We started from a nanobody set against immunity protein 30 of a polymorphic toxin system from Bacillaceae, or possibly one domain of that protein.

The target: MKKTNLAKLISNGDFEEARVIKHEMDMDEFANEIMVIAFEEKDISVYTFIYYLLSSEEDSRLHRIACNLMCHVFKDYKGAYKSGLFHTRRAIELSPNYLAYREMLLFFGSIPNKLISNQELKEVCAFILSKDPNNEAVKAFQSFKSHKV

The starting nanobody: QVQLVETGGGLVQAGGSLRLSCAASGRISSRHSVAWFRQAPGTEREFVALILSDGSTYYADSVKGRFVISRDNDKNMAYLQMNSLKSEDTAIYYCGATFFEHIIFLLDSWDIIYWGQGTQVTVSS

Structure prediction before any mutation:
């Protein structure tokens, strides 16, 4: 019931009613529901709804959702990866010690037209490894670099 | 909706083997990436193994060479063969699925869209 109502409200632009439904959910449930709706409907209004929420109450987890939308659902839009990078950097600013957001930065250094300098990537990897010496995202990123041949 | 059900957990002696199965119901397709995570008491879920939609596999260093992930798309099944089990492998094992196809986004449990309920694996020494 909530899943069907939320998707219809978003597609109709009824964002305030959709916000009310969001506040009845915990953030993990909300994030999951949004990603399901986005992948099934492919409606850009989902991203607009997330930005509507951000404009009234900024939250690093909403920035993570926005990044995932741009980088996976709407990745074919011009500027989608740059938009995702913006959201990743804002998530880091809001939650600077949460390693998952720094791991997300590595994605933007692994795409063909990378958006992050080699110097920043080196610093990000060093920071992550200082907190988590066996970090799997750093290992995966380093594997991409070794397969560039 | 997609629902995932894990089976095959249990009690096993160190050095032994178990095979976990993940049955999907609903509209899961060959386009989903499937991952196994595990969680010991008092810890966060940690990545174990992943199989992408193209069949590529990745493993955490702690299980590499001992665990094998596979899938059977015709049966909507994924499997985790666990060999040479150690007491450190004791955890609840979760099967997860997502549309994400880039490994950096598949190593964090937060990026998994569908989850099973988990199955307990206990390795006694």
């Amino acid at each position: 019931m909530k899943k069907t109502n939320l998707a219809k409200l978003i597609s109709n632009g009824d964002f305030e009613e959709a916000r009310v439904i969001k506040h009845e959910m915990d953030m993990d449930e909300f994030a999951n529901e949004i990603m399901v709706i986005a992948f099934e409907e492919k409606d850009i209004s989902v991203y607009t709804f997330i930005y509507y929420l951000l404009s009234s109450e900024e939250d690093s987890r909403l920035h993570r959702i926005a990044c995932n939308l741009m980088c996976h659902v709407f990745k074919d839009y011009k500027g989608a990866y740059k938009s995702g990078l913006f959201h990743t950097r804002r998530a880091i600013e809001l939650s600077p010690n949460y390693l998952a957001y720094r791991e997300m930065l590595l994605f933007f250094g692994s795409i063909p037209n990378k958006l992050i300098s080699n110097q920043e990537l080196k610093e990000v990897c060093a920071f992550i490894l200082s907190k988590d010496p066996n970090n799997e995202a750093v290992k995966a990123f380093q594997s991409f670099k070794s397969h560039k041949v | 909706q997609v629902q995932l059900v894990e089976t095959g957990g249990g009690l096993v002696q160190a050095g032994g083997s178990l095979r976990l199965s993940c049955a999907a119901s609903g509209r899961i397709s060959s386009r989903h990436s499937v991952a196994w995570f595990r969680q010991a008491p008092g810890t966060e879920r940690e990545f174990v193994a992943l199989i992408l939609s193209d069949g590529s596999t990745y493993y955490a260093d702690s299980v590499k060479g001992r665990f094998v992930i596979s899938r059977d798309n015709d049966k909507n099944m994924a499997y985790l063969q666990m060999n040479s089990l150690k007491s450190e492998d004791t955890a609840i094992y979760y099967c997860g699925a997502t549309f994400f196809e880039h490994i950096i986004f598949l190593l964090d449990s937060w990026d998994i869209i569908y989850w099973g309920q988990g199955t307990q694996v206990t390795v006694s020494s």

None of these binders was made or assayed, so every structure and binding effect is a prediction. Residues are numbered sequentially along each chain, without an antibody numbering scheme.

The nanobody lay across a largely helical surface, held mostly by CDR3. Its F100 packed among target M35, F39, N68 and H72, while its H102, I104 and F105 gathered around target F107. Further along the loop, W110 hydrogen-bonded to target D28, and D108 and D111 formed salt bridges with target R64. Each round mutated the best design so far, the parent.

Round one changed L to V at position 107 and D to N at position 111, both in CDR3. The predicted interaction was greatly strengthened. Valine kept leucine's packing against target E136 and A137, while asparagine gave up the salt bridge to target R64 and only grazed N68. Elsewhere, the binder's F47 met target E136, and its Y58 reached target A140. Those new contacts may have helped, but neither mutation could be credited alone. This became the parent.

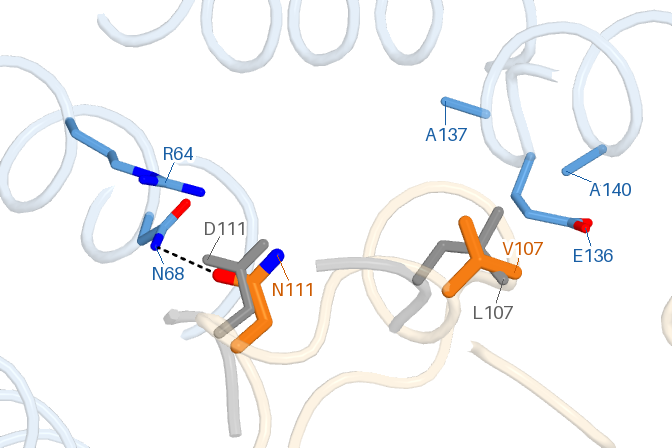
L to V at 107 and D to N at 111 near target R64, N68, E136 and A137, with old side chains gray, new ones orange and target residues blue. Throughout, dashed lines are the polar contacts of just the one model drawn; only those that persist from model to model count as bonds in the text.

Round two changed F to R at position 99 in CDR3. Its predicted binding was judged better. Phenylalanine had rested on target V36 and F39; arginine kept only F39 and brought its positive charge near target K42. Less packing and a like charge do not explain the gain. R99 was carried forward.

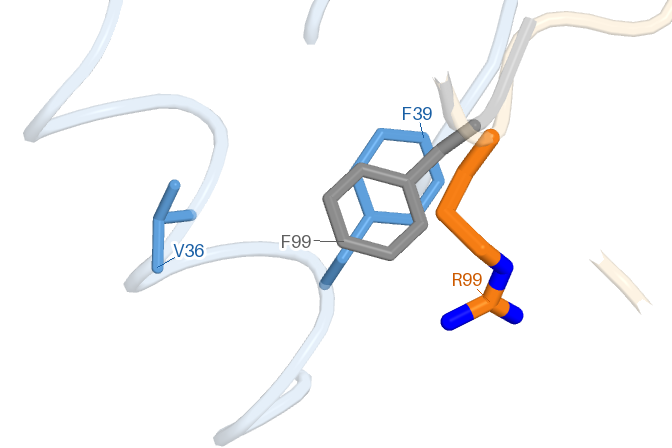
F to R at position 99, beside target V36 and F39.

Round three paired Y to Q at position 58 in CDR2 with H to N at position 102 in CDR3. Against the parent, modelled binding was much weaker. Glutamine still touched target A140 but lost tyrosine's hydrogen bond to its backbone. Asparagine, like histidine, packed on target F107 and bonded to S110. The visible loss was at 58, though either mutation could have contributed. The parent stayed.

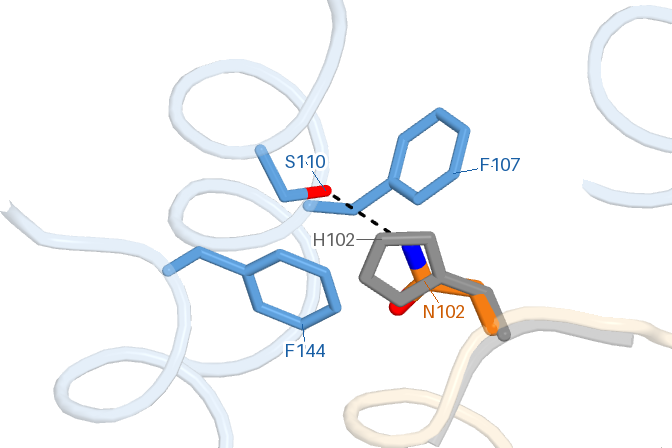
H to N at position 102, with target F107, S110 and F144.

Round four changed H to S at position 102 alone. The predicted interaction was roughly preserved. Serine still lay against target F107 but lost the hydrogen bond to S110. The binder's F105 picked up target M104, while its I103 left target A140. Apparently neither the histidine ring nor its bond was essential here. With no clear gain, H102 was kept.

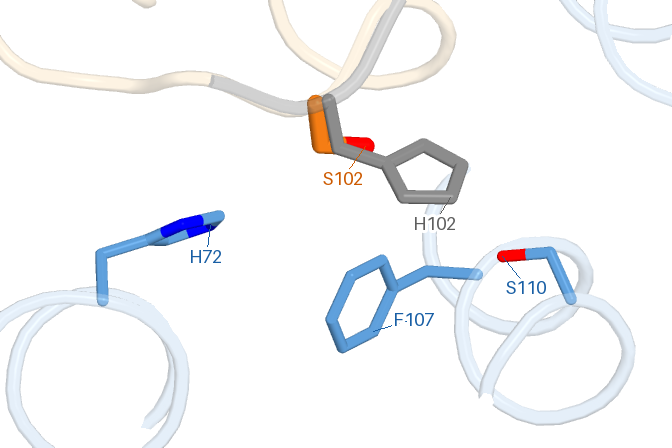
H to S at position 102, near target H72, F107 and S110.

Round five combined R to F at position 99 with W to L at position 110 in CDR3. Computed binding was judged far worse. Position 99 still packed on target F39. Tryptophan had bonded to target D28 and covered A31 and R64, whereas leucine, smaller and without a side-chain donor, kept only R64. That loss probably mattered, but the pair also undid a favorable mutation. Both were dropped.

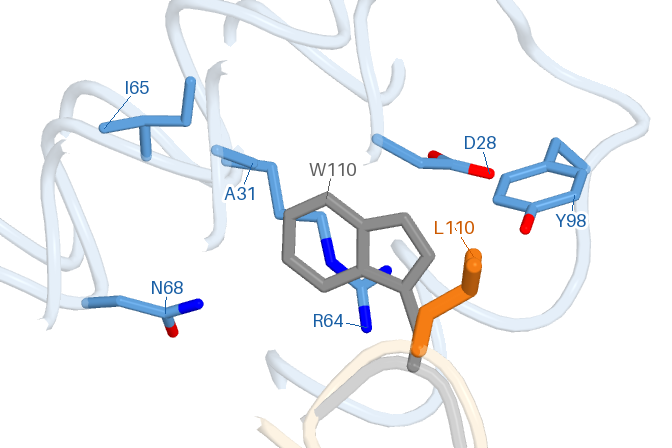
W to L at position 110, among target D28, A31 and R64.

Round six changed I to L at position 103 in CDR3. Compared with the parent, predicted binding was weaker. Isoleucine had packed on target A140, and leucine touched both A140 and F144. The contacts did not account for the decline, though isoleucine's branching near the backbone may have suited the loop better. I103 remained.

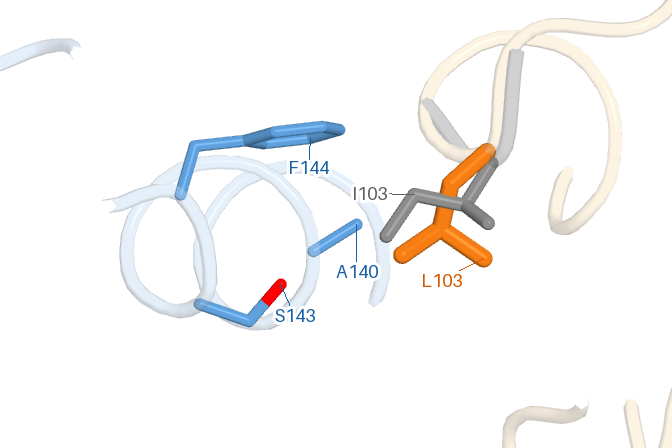
I to L at position 103, beside target A140 and F144.

Round seven changed Y to S at position 58. The modelled interaction was weakened. Tyrosine had packed on target A140 and bonded to its backbone, while serine made no lasting contact. The binder's I104 also lost target A140, and its Y114 lost target V36. Serine has a hydroxyl too, but presumably lacked the reach to use it. Y58 was retained.

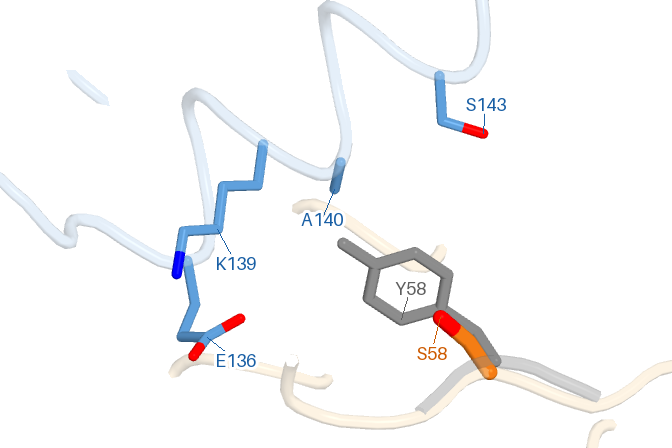
Y to S at position 58, facing target E136, K139, A140 and S143.

Round eight made three CDR3 mutations: R to T at position 99, I to V at position 112 and Y to R at position 114. Predicted binding was judged much worse. Their contacts hardly changed, with 99 on target F39, 112 brushing N32 and 114 on V36. The binder's Y58 did lose its bond to target A140, but no single mutation could be blamed. The parent stood.

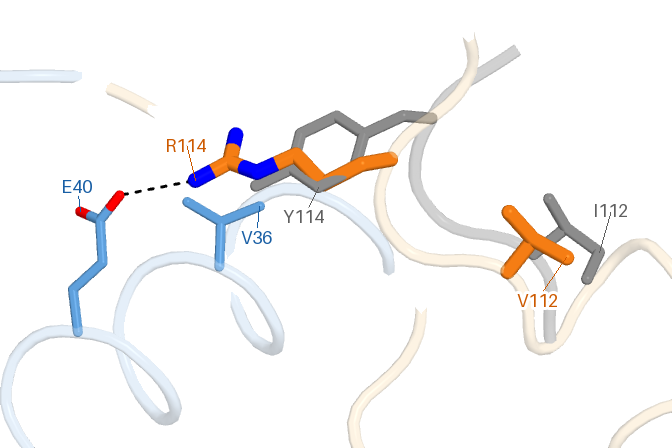
Y to R at 114 and I to V at 112, with target V36 and E40.

Round nine changed F to H at position 100, I to Y at position 104 and W to Q at position 110. Beside the parent, predicted binding was far weaker, and the binder could not be placed reliably. In the parent, F100 had covered target M35, F39, N68 and H72; I104 had met target L106, A140 and F141; and W110 had held target D28, A31 and R64. Making all three more polar plausibly removed too much hydrophobic support. The variant was discarded.

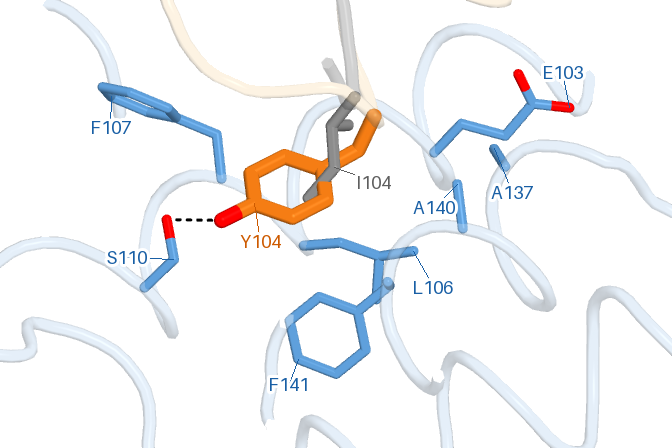
I to Y at position 104, near target L106, A140 and F141.

Round ten changed I to V at position 28 and S to T at position 33, both in CDR1, and I to L at position 113 in CDR3. The predicted interaction was strengthened. Neither CDR1 position held a steady contact before or after. The parent's I113 packed only on target M35, whereas leucine spread over M35, V36 and F39 and made a backbone hydrogen bond to N32. A closer fit to that hydrophobic patch was the likeliest reason, although it was not isolated. All three mutations entered the new parent.

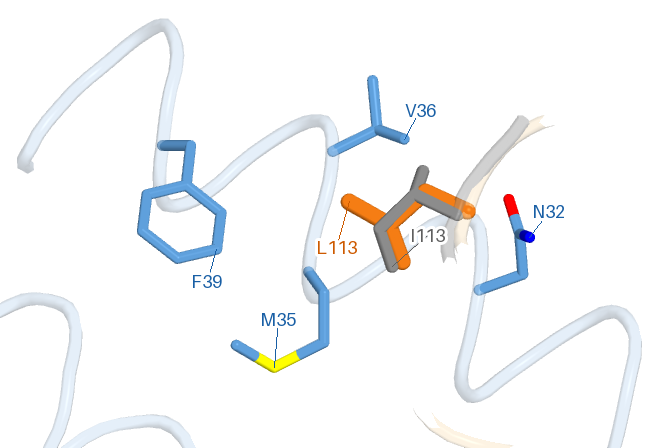
I to L at position 113, against target N32, M35, V36 and F39.

Round eleven combined R to W at position 99, H to L at position 102 and N to T at position 111. Modelled binding was judged far worse. Tryptophan stayed on target F39. Leucine kept target F107 but lost S110 and F144, and threonine lost the hydrogen bond that this parent's N111 made to target N68. Since serine at 102 had managed without S110, that bond alone seemed an unlikely cause. None was kept.

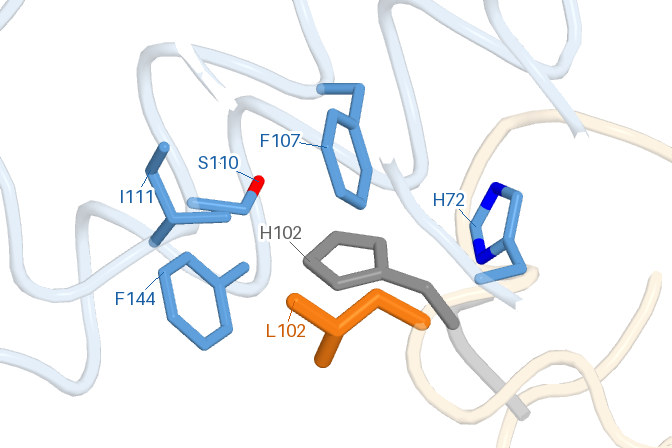
H to L at position 102, with target F107, S110 and F144.

Round twelve changed L to E at position 113. Relative to the parent, computed binding was weaker. The backbone bond to target N32 survived, but the packing on M35, V36 and F39 disappeared. A carboxylate is costly to bury against nonpolar residues, so this suggested that the side chain's hydrophobic contact mattered. L113 stayed.

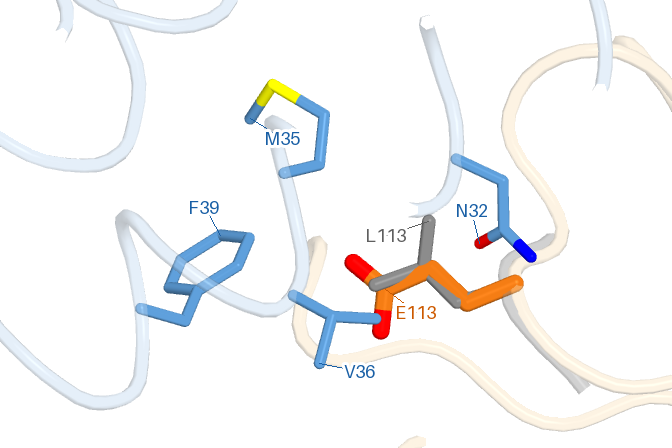
L to E at position 113, beside target N32, M35, V36 and F39.

Round thirteen changed Y to M at position 58, H to A at position 102 and L to Y at position 113. The predicted interaction was greatly weakened. The binder shifted, and all three positions lost their hold: 58 on target A140, 102 on F107, S110 and F144, and 113 on N32 and the patch around M35. With the whole pose altered, the causes could not be separated. The parent was unchanged.

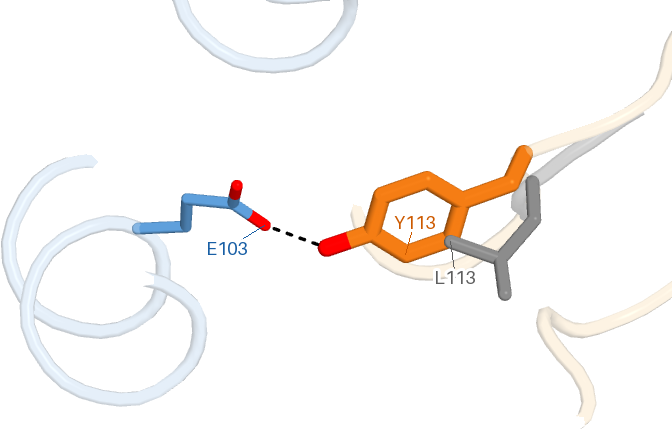
L to Y at position 113, with the old binder laid onto the new pose and target E103 shown.

Round fourteen paired Y to H at position 58 with I to L at position 104. Its predicted binding was judged worse. Histidine only skimmed target A140, without the backbone bond. Leucine kept target L106, A140 and F141, trading F144 for F107 and A137, while the binder's L113 lost target M35. The loss at 58 echoed round seven, but leucine's share was unresolved. Neither was adopted.

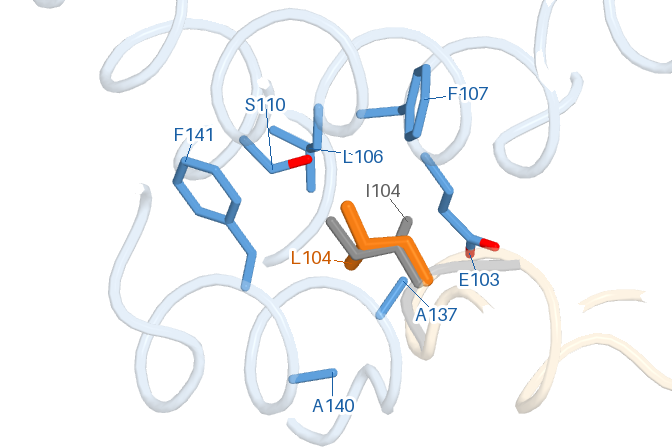
I to L at position 104, among target L106, F107, A137, A140 and F141.

Round fifteen changed I to A at position 104. Against the parent, modelled binding was much weaker. Isoleucine had nestled among target L106, A140, F141 and F144; alanine merely brushed A137 and A140. The binder's H102 lost target F144 as well. A methyl group was probably too small to fill this hydrophobic site, and I104 was kept.

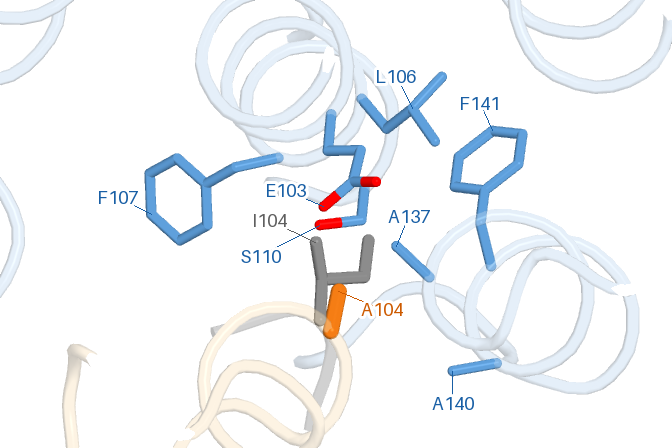
I to A at position 104, near target L106, A137, A140 and F141.

Round sixteen changed R to S at position 27 in CDR1 and I to G at position 103. The predicted interaction was sharply weakened. Arginine had only grazed target V36 and E40, and serine still grazed E40. Glycine lost most of isoleucine's packing on target A140 and F144, and the binder's H102, I104 and F105 each shed contact. A loosened loop was a plausible cause, though glycine was not tried alone. The parent remained.

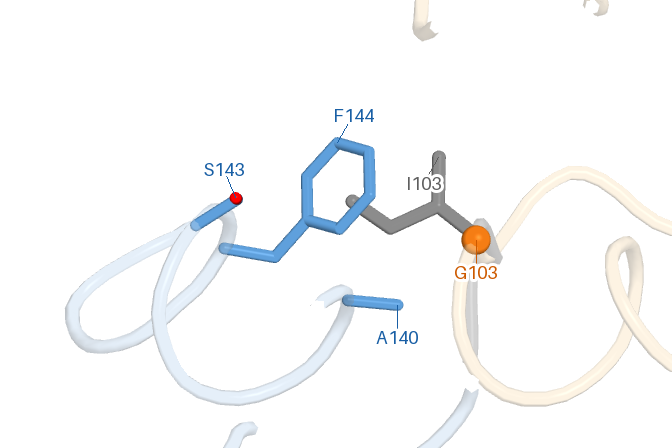
I to G at position 103, facing target A140, S143 and F144.

Round seventeen changed V to F at position 107. Computed binding was judged worse. Phenylalanine kept valine's contacts with target E136 and A137 and added A140, but the binder's Y58 and I104 both lost A140. The larger ring seemed to crowd out its neighbors, consistent with Y58 arriving there when this position shrank in round one. V107 stayed.

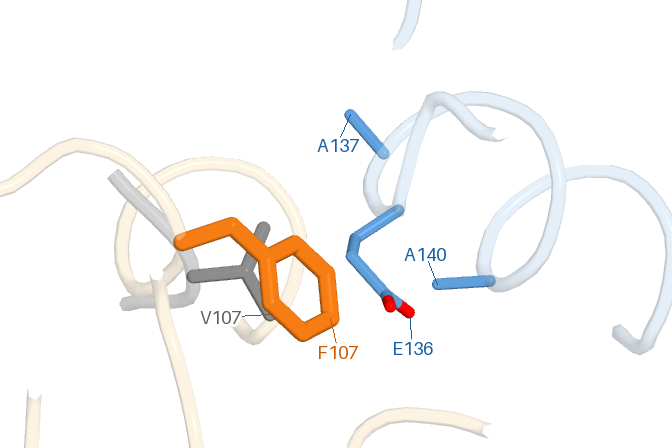
V to F at position 107, against target E136, A137 and A140.

Round eighteen paired Y to N at position 58 with Y to D at position 114. Compared with the parent, predicted binding was weaker. Asparagine lost the packing and backbone bond at target A140, and aspartate lost tyrosine's light touch on target V36 and E40. The binder's I104 also left target A140 and F144. The pattern resembled serine at 58, although aspartate may have added to the cost. Both were dropped.

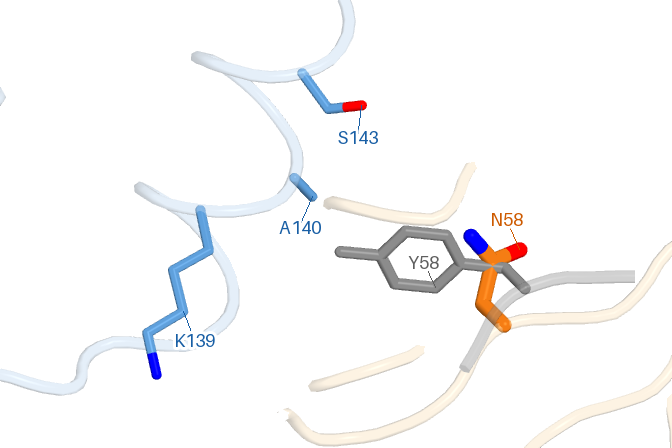
Y to N at position 58, near target K139, A140 and S143.

The best design was therefore the one from round ten, carrying V28, T33, R99, V107, N111 and L113. It was predicted to bind far better than the start, with a confidently modelled interface.

Its sequence: QVQLVETGGGLVQAGGSLRLSCAASGRVSSRHTVAWFRQAPGTEREFVALILSDGSTYYADSVKGRFVISRDNDKNMAYLQMNSLKSEDTAIYYCGATRFEHIIFLVDSWNILYWGQGTQVTVSS

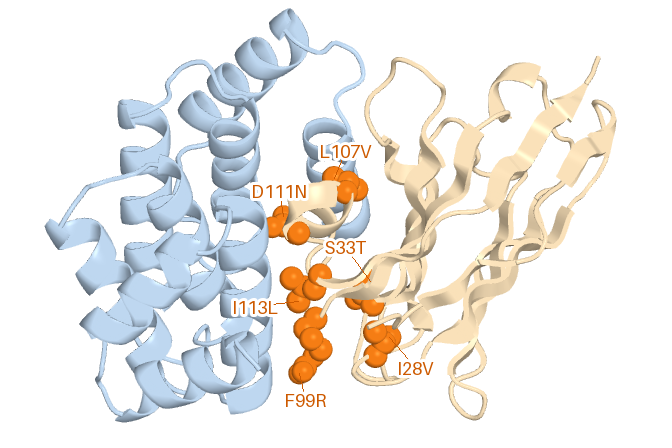
The final complex, with the target pale blue, the binder pale orange and side chains that differ from the start as orange spheres.

So what did this target want? The predictions favored well-fitted hydrophobic side chains on two patches. Around target L106, A140, F141 and F144, that meant isoleucine at binder positions 103 and 104, a compact valine at 107, and tyrosine at 58 to reach the A140 backbone. Around target M35, V36 and F39, it meant leucine at 113 beside the binder's F100. Arginine was preferred to phenylalanine at 99, for unclear reasons, while 102 accepted histidine or serine.

The best design also kept F105 on target F107, W110 bonded to target D28, D108 paired with target R64 and N111 bonded to target N68, though none of these was probed alone. The predictions argued against shrinking 104, placing an acid at 113, putting a bulky ring at 107 or replacing Y58. They also warned against judging a side chain by how much it touched, since extra contacts at 103 and 107 came with weaker predicted binding.